# Shaping a minibinder against an SRPBCC family protein

The target was an SRPBCC family protein from Methanosarcinales, and the sequence used may represent just one of its domains.

Target sequence: MPESQIEFEVKAPIESVWGLMADPEMSTHCIPGLLSCEITGPNTNLWVMEFQIGPIIKRIEMRSTTVELDPPYHGKWVGKAKGIRMSGEIDLRENTNSSTSVSYKLTLKPKSIFLLSMLSFIEEKLKRDVKQYAENVKYHVEKNI

The site centered on a largely hydrophobic helical stretch of the target, from I113 to E123. Beside it lay the loop and strand carrying G54, P55 and I56, while K82, K109 and K111 supplied positive charge.

Starting binder, 70 residues: MSSEALELLERNPEAFFAEYGSRKRFDEALVEYLMEERGLSEEEARREARRIRRNHPEEMAASFRAWLSD

Folding the sequences together gives this model.
Amino acid sequence: MPESQIEFEVKAPIESVWGLMADPEMSTHCIPGLLSCEITGPNTNLWVMEFQIGPIIKRIEMRSTTVELDPPYHGKWVGKAKGIRMSGEIDLRENTNSSTSVSYKLTLKPKSIFLLSMLSFIEEKLKRDVKQYAENVKYHVEKNI
Amino acid sequence: MSSEALELLERNPEAFFAEYGSRKRFDEALVEYLMEERGLSEEEARREARRIRRNHPEEMAASFRAWLSD
């Protein structure tokens, strides 16, 4: 199953990092391709995303569900869209009162044979997405310290 | 979606998947996919996988069109 993971440091208190990650508006600024996030229930959101695999770009709607939540340390979501199952997992650890370690893991399970035929592009996309997420989180959190 | 890529896929699926597909990776994953996603036994999945591989470009193009539809 395609997955990618990144570990990075944010020079901010763990509560600041968690606060950004838990804020739907700020999350829209950090998740690559995420165009909007609508709260649809206690643990559910509707994500509208621009989804690019190689030469193909498609706007998709993904229903996300928070399945694990332990503030300010851990969160996991699972997402369903046509032909796609995704998950994201975030783990925070306090290094100091001004430094936080973050681990972010992103997975995508293709649910169609077309998407299964594009596995190398999916893996490349996941690698780019976790890296871009890390850069975005660092930027937005650290500029507000 | 790029209109150039969509036109290539419709006009010449074989050329599209030769350019953009992950054929080795697809072949390695297909049997397990069929067992898990379609509920096939291993024997059934291997038989279906052989059929799909014989018609790879057309099977993928049909799957793509289905993915685009509602």

All structures and effects on binding came from prediction, so they are plausible estimates rather than measurements. Each mutant was made from, and compared with, the working design, meaning the best binder so far.

## The aromatic contacts and their neighbors

With F17L+Y20I+F64Q, predicted binding was much weaker. The binder's F17 and F64 had both rested against target F114, with F64 also reaching I56, and binder Y20 had covered target P55 and F121. The mutant could not be placed reliably. Losing three rings probably stripped away too much hydrophobic surface, though no single replacement could be blamed.

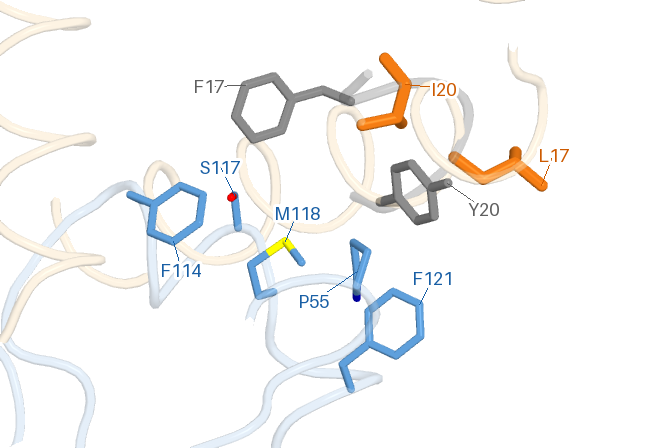
Y20I and F17L overlaid on the earlier pose near target P55, F114 and F121, with old side chains gray, new ones orange and target residues blue. Each close-up shows one of several predicted models, with close polar atoms joined by dashes; the text goes by what most predictions agree on, which may be fewer bonds.

The Y33L mutant was expected to be a much weaker binder. On binder helix 3, tyrosine had packed against target K111, S112, I113 and L116 and hydrogen-bonded to the backbone of the first two. Leucine kept the packing but had no hydroxyl, suggesting that those bonds mattered.

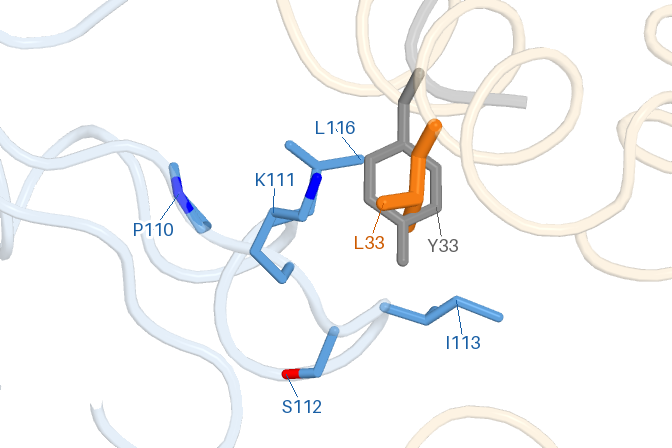
Y33L beside target K111, S112, I113 and L116.

Y20W left predicted binding about the same. The larger ring on binder helix 2 still met target P55 and F121 and also reached G54. The extra contact brought no evident benefit, so tyrosine stayed.

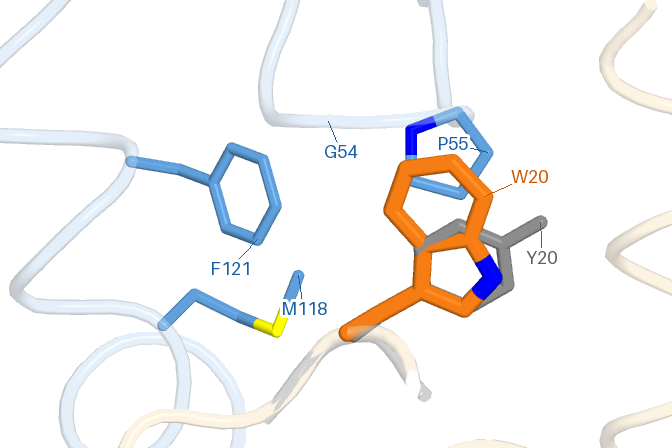
Y20W near target G54, P55 and F121.

F17M+E59N+A66L made predicted binding much weaker. Binder M17 lost the ring's contact with target F114 and only grazed S117. On binder helix 4, E59 had hardly engaged the target, and L66 preserved a backbone hydrogen bond to target K82. The loss of F17 was therefore the likeliest cause, although it was not isolated.

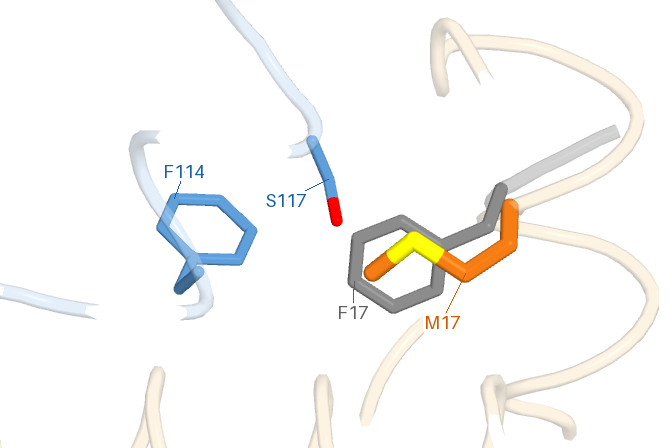
F17M with target F114 and S117.

For A5N, predicted binding was much weaker. Alanine on binder helix 1 had sat against target P55, and with asparagine no dependable arrangement of the complex emerged. A polar amide may have been a poor match for proline's nonpolar ring.

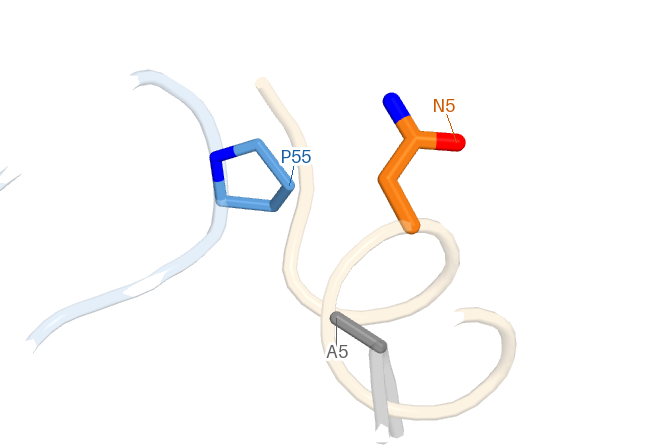
A5N overlaid on the earlier pose beside target P55.

Y20K+A29W+S69D was expected to give a much weaker binder. The original residues had touched target P55 and F121, L116, and K82, respectively. New charges and a bulky ring arrived together, and the mutant's placement was too uncertain to show which did the harm.

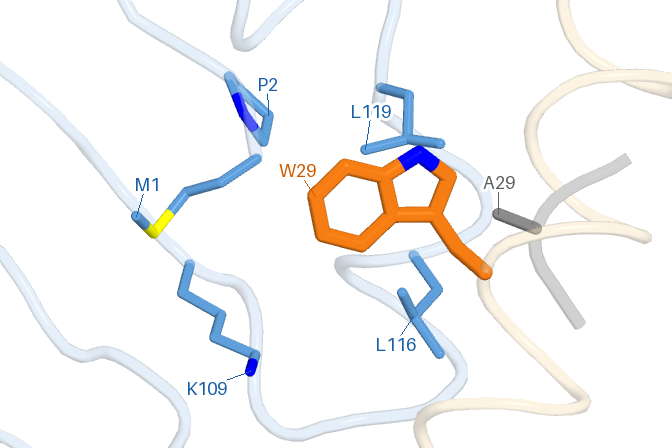
A29W with target K109, L116 and L119.

## Helix 3 and the surrounding contacts

Predicted binding was much weaker after Y33E. Glutamate formed a salt bridge with target K111 but gave up the backbone hydrogen bonds and the packing against S112 and I113. Charge pairing apparently could not substitute for tyrosine's fit.

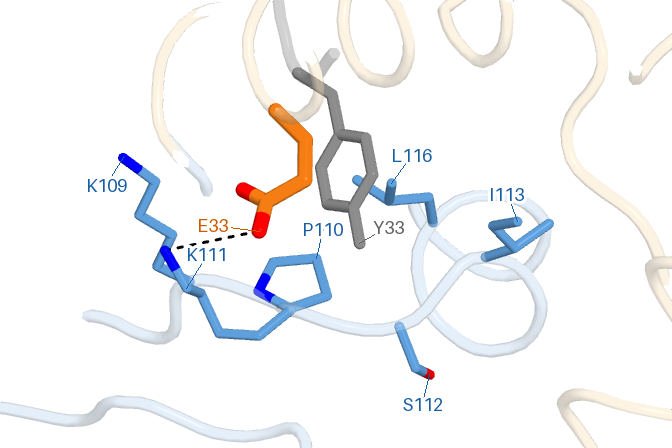
Y33E near target K111, S112, I113 and L116.

With A29E, predicted binding was essentially unchanged. Glutamate maintained the contact with target L116 and extended to L119, presumably through the nonpolar part of its side chain. The position tolerated a longer, charged residue, but the replacement was not kept.

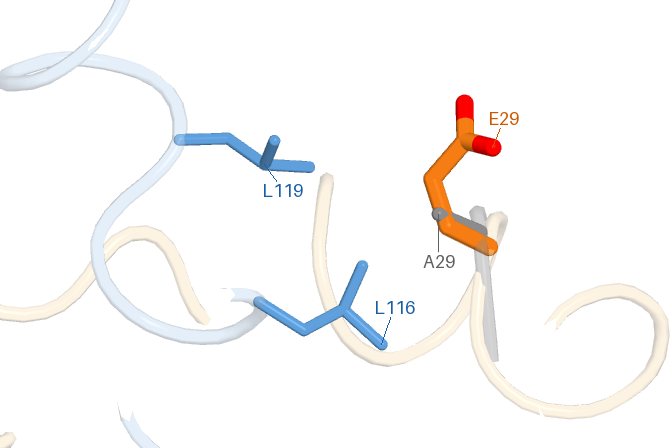
A29E beside target L116 and L119.

The Y33S mutant was expected to bind much more weakly. Serine only brushed target K111 and L116 and made none of tyrosine's bonds to the target backbone. A hydroxyl alone seemed insufficient without a ring to carry it across the interface.

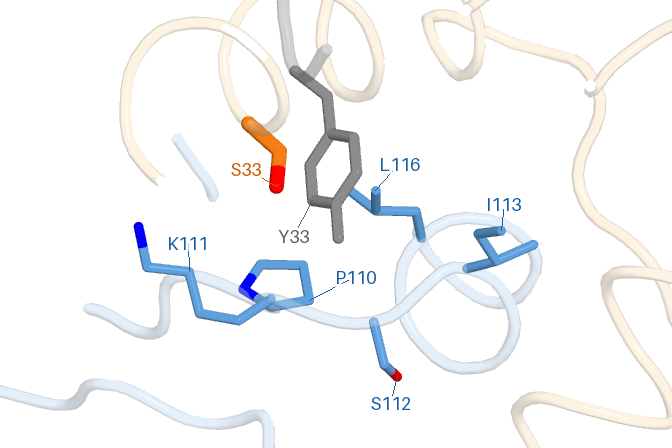
Y33S with target K111, S112, I113 and L116.

M1E+E37M+F64H gave much weaker predicted binding. The binder's first residue lost its backbone bond to target I57. Binder M37 still touched target K109 and K111 but could not form glutamate's salt bridges, while binder H64 held target F114 and let go of I56. Binder Y33 also lost its hydrogen bonds, leaving several plausible causes.

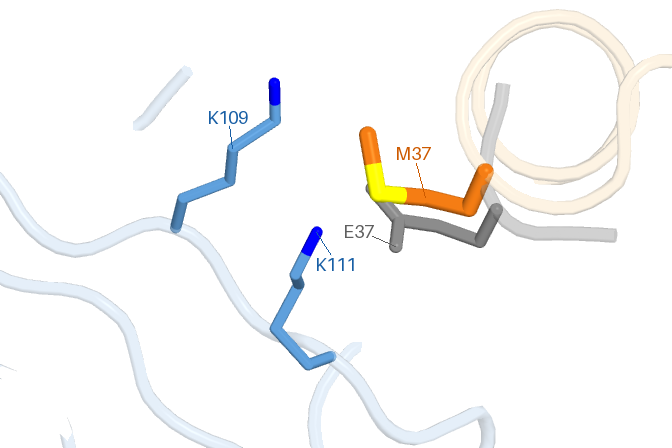
E37M near target K109 and K111.

Y20F+S22G+A29M was expected to be a much weaker binder. In a binder loop, S22 had hydrogen-bonded to target S117 and S120. Neither G22 nor F20 stayed in contact, and the binder shifted on the target, although its M29 reached target L116 and L119. Flexible glycine may have loosened a loop that helped set the binder's position.

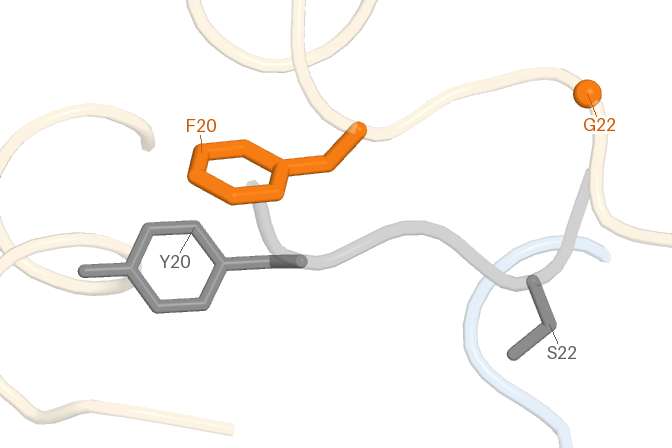
S22G and Y20F with the old binder overlaid on the new pose and no target residue close enough to draw.

With A5L+Y33W+M60R, predicted binding was weaker. Binder L5 still met target P55, and binder W33 preserved tyrosine's packing while moving its hydrogen bonding to the backbone of target P110. Binder R60 retained target S117 but lost I113. Either the altered bonding or the exchange of a hydrophobic side chain for a charged one could have contributed.

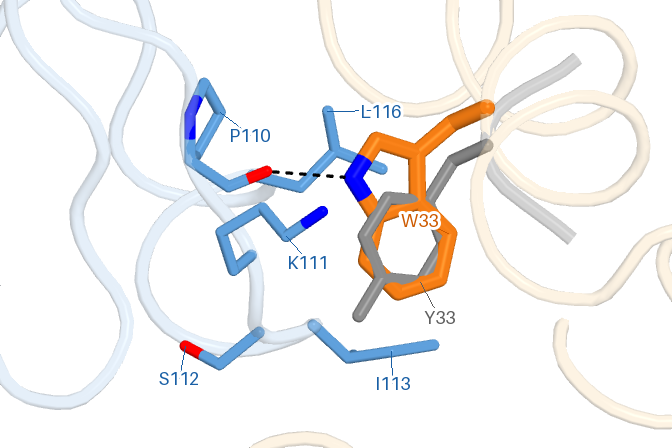
Y33W beside target P110, K111, S112, I113 and L116.

## The loop at position 22 and helix 4

Predicted binding was stronger with L6K+S22D+A29L, and this mutant became the working design. Binder K6 came only lightly against target I56, where leucine had made no lasting contact. Binder D22 kept the backbone bond to target S117 and a hydrogen bond to S120, though it lost the bond to the S120 backbone. Binder L29 met target L116, as alanine had. Leucine may have filled that space better, but the contacts did not clearly explain the gain.

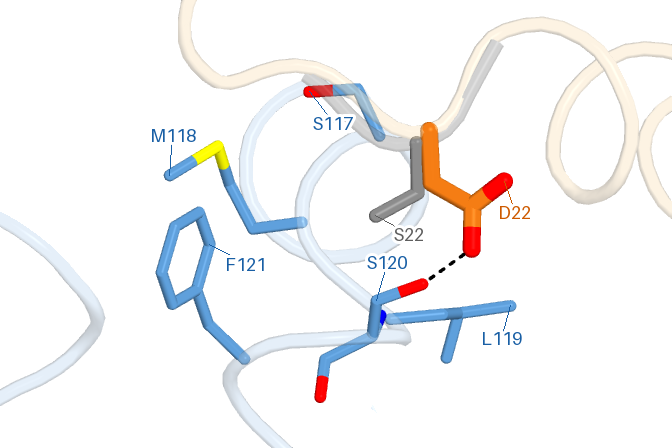
S22D near target S117 and S120.

The F16H+D22N+M60A mutant was expected to be a weaker binder. Binder H16 gave up phenylalanine's packing against target P55, I56 and M118, and binder N22 lost the hydrogen bonds to target S117 and S120. The binder's short A60 scarcely reached target I113 and S117. Both hydrophobic and polar contacts had thinned, and their effects could not be separated.

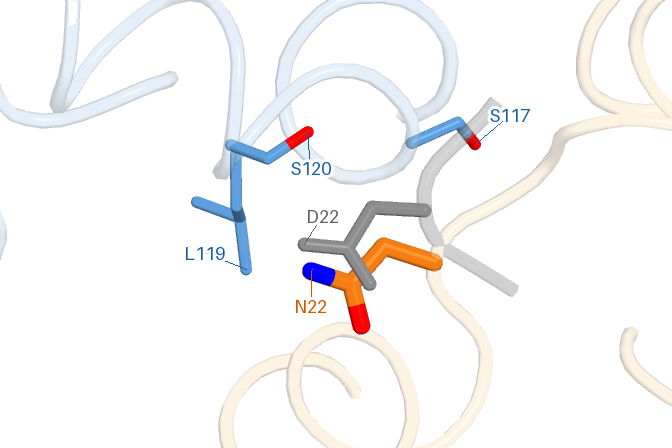
D22N with target S117, L119 and S120.

F16V+Y20N+W67D weakened predicted binding. Neither V16 nor N20 of the binder held a steady contact. Binder W67 had lain against target K58, K82, F114 and L115 and bonded to the K82 backbone, whereas aspartate touched only S112. The smaller side chains probably could not cover the surface that the rings had.

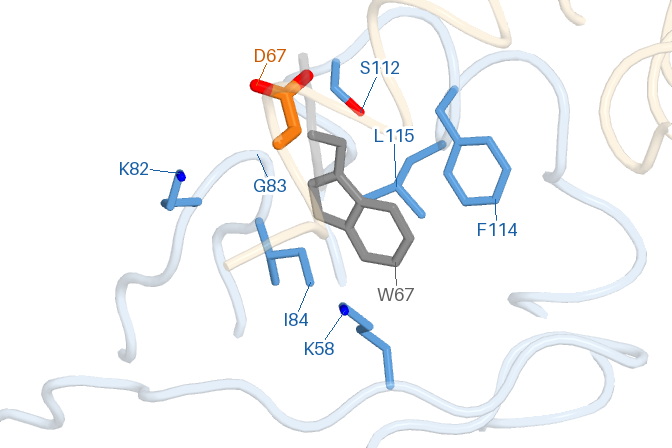
W67D among target K58, K82, S112, F114 and L115.

For D22L+E36N+M60W, predicted binding was much weaker. The replacements removed a polar partner of target S120 and the charge paired with target K109, and added bulk where methionine had met target I113 and S117. Any of these might have hurt, but the modelled complex was too uncertain to tell.

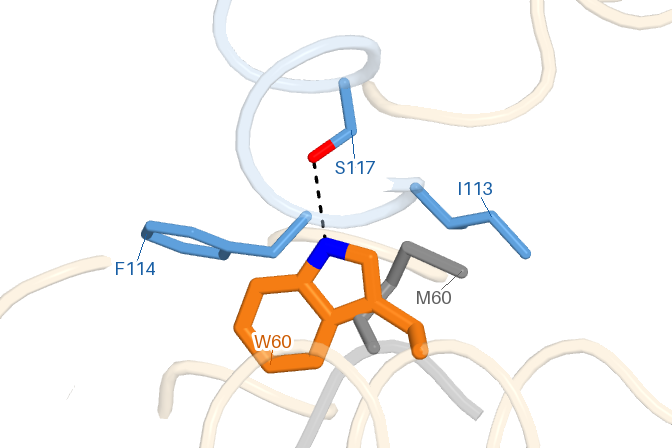
M60W near target I113, F114 and S117.

## Around target P55 and I56

F64Y was expected to make a much stronger binder, and it was carried into the working design. On binder helix 4, tyrosine packed against target I56 and F114 just as phenylalanine had. Elsewhere, binder L9 gained contact with target P55 and I56, and binder F17 with target M118, while the binder's F16, Y20 and D22 each lost some packing. The added hydroxyl showed no hydrogen bond to the target, so the benefit may have come from resettling the neighboring side chains.

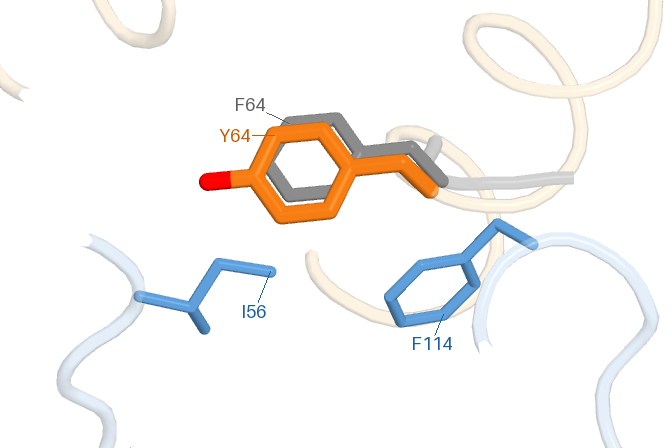
F64Y beside target I56 and F114.

M1R+Y20Q+L30Y made predicted binding much weaker. Binder M1 had by then settled against target G54, P55 and F121, and binder L30 against target I113, while binder Y20 only skimmed target F121. No trustworthy placement was found for the mutant. Charge on a nonpolar patch or crowding near target I113 were possible reasons.

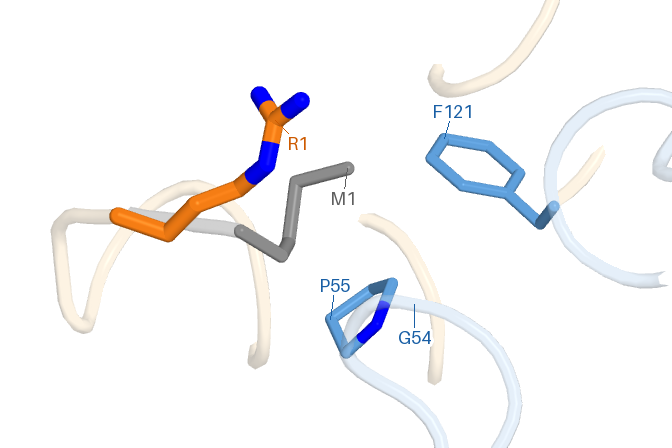
M1R overlaid on the earlier pose near target G54, P55 and F121.

## The whole interface

The best design overall carried L6K+S22D+A29L+F64Y, and its predicted binding was much stronger than that of the starting binder, with a confidently modelled interface.

Final sequence: MSSEAKELLERNPEAFFAEYGDRKRFDELLVEYLMEERGLSEEEARREARRIRRNHPEEMAASYRAWLSD

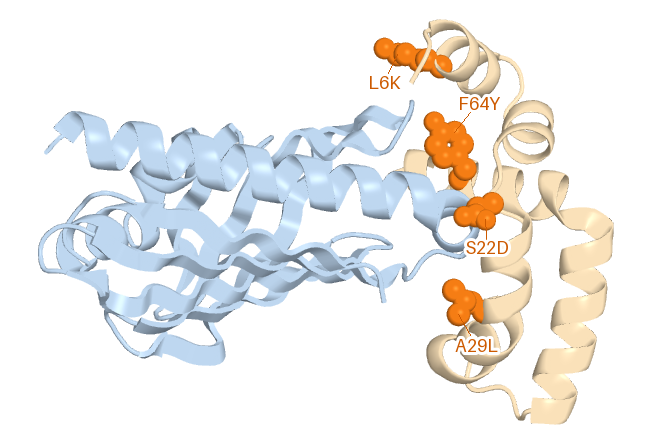
The final complex, with the target pale blue, the binder pale orange and the side chains changed from the start as orange spheres.

The predictions favored a binder that covered the target's hydrophobic surface with rings. The clearest preferences were for tyrosine at binder position 64, against target I56 and F114, and at position 33, where it combined packing with bonds to the target backbone. The binder's F16, F17, M60 and W67 also appeared to carry the interface, although they were changed only in combinations.

Around this core, the favored design had aspartate at position 22, bonding to target S117 and S120, leucine at 29 against target L116, and glutamates at 36 and 37 facing target K109 and K111. Binder positions 20 and 29 allowed some latitude, accepting tryptophan and glutamate, respectively. The predictions argued against nonaromatic residues at 33 and asparagine at 5 and, less directly, against stripping away the core rings or the hydrogen bonds of the loop at 22.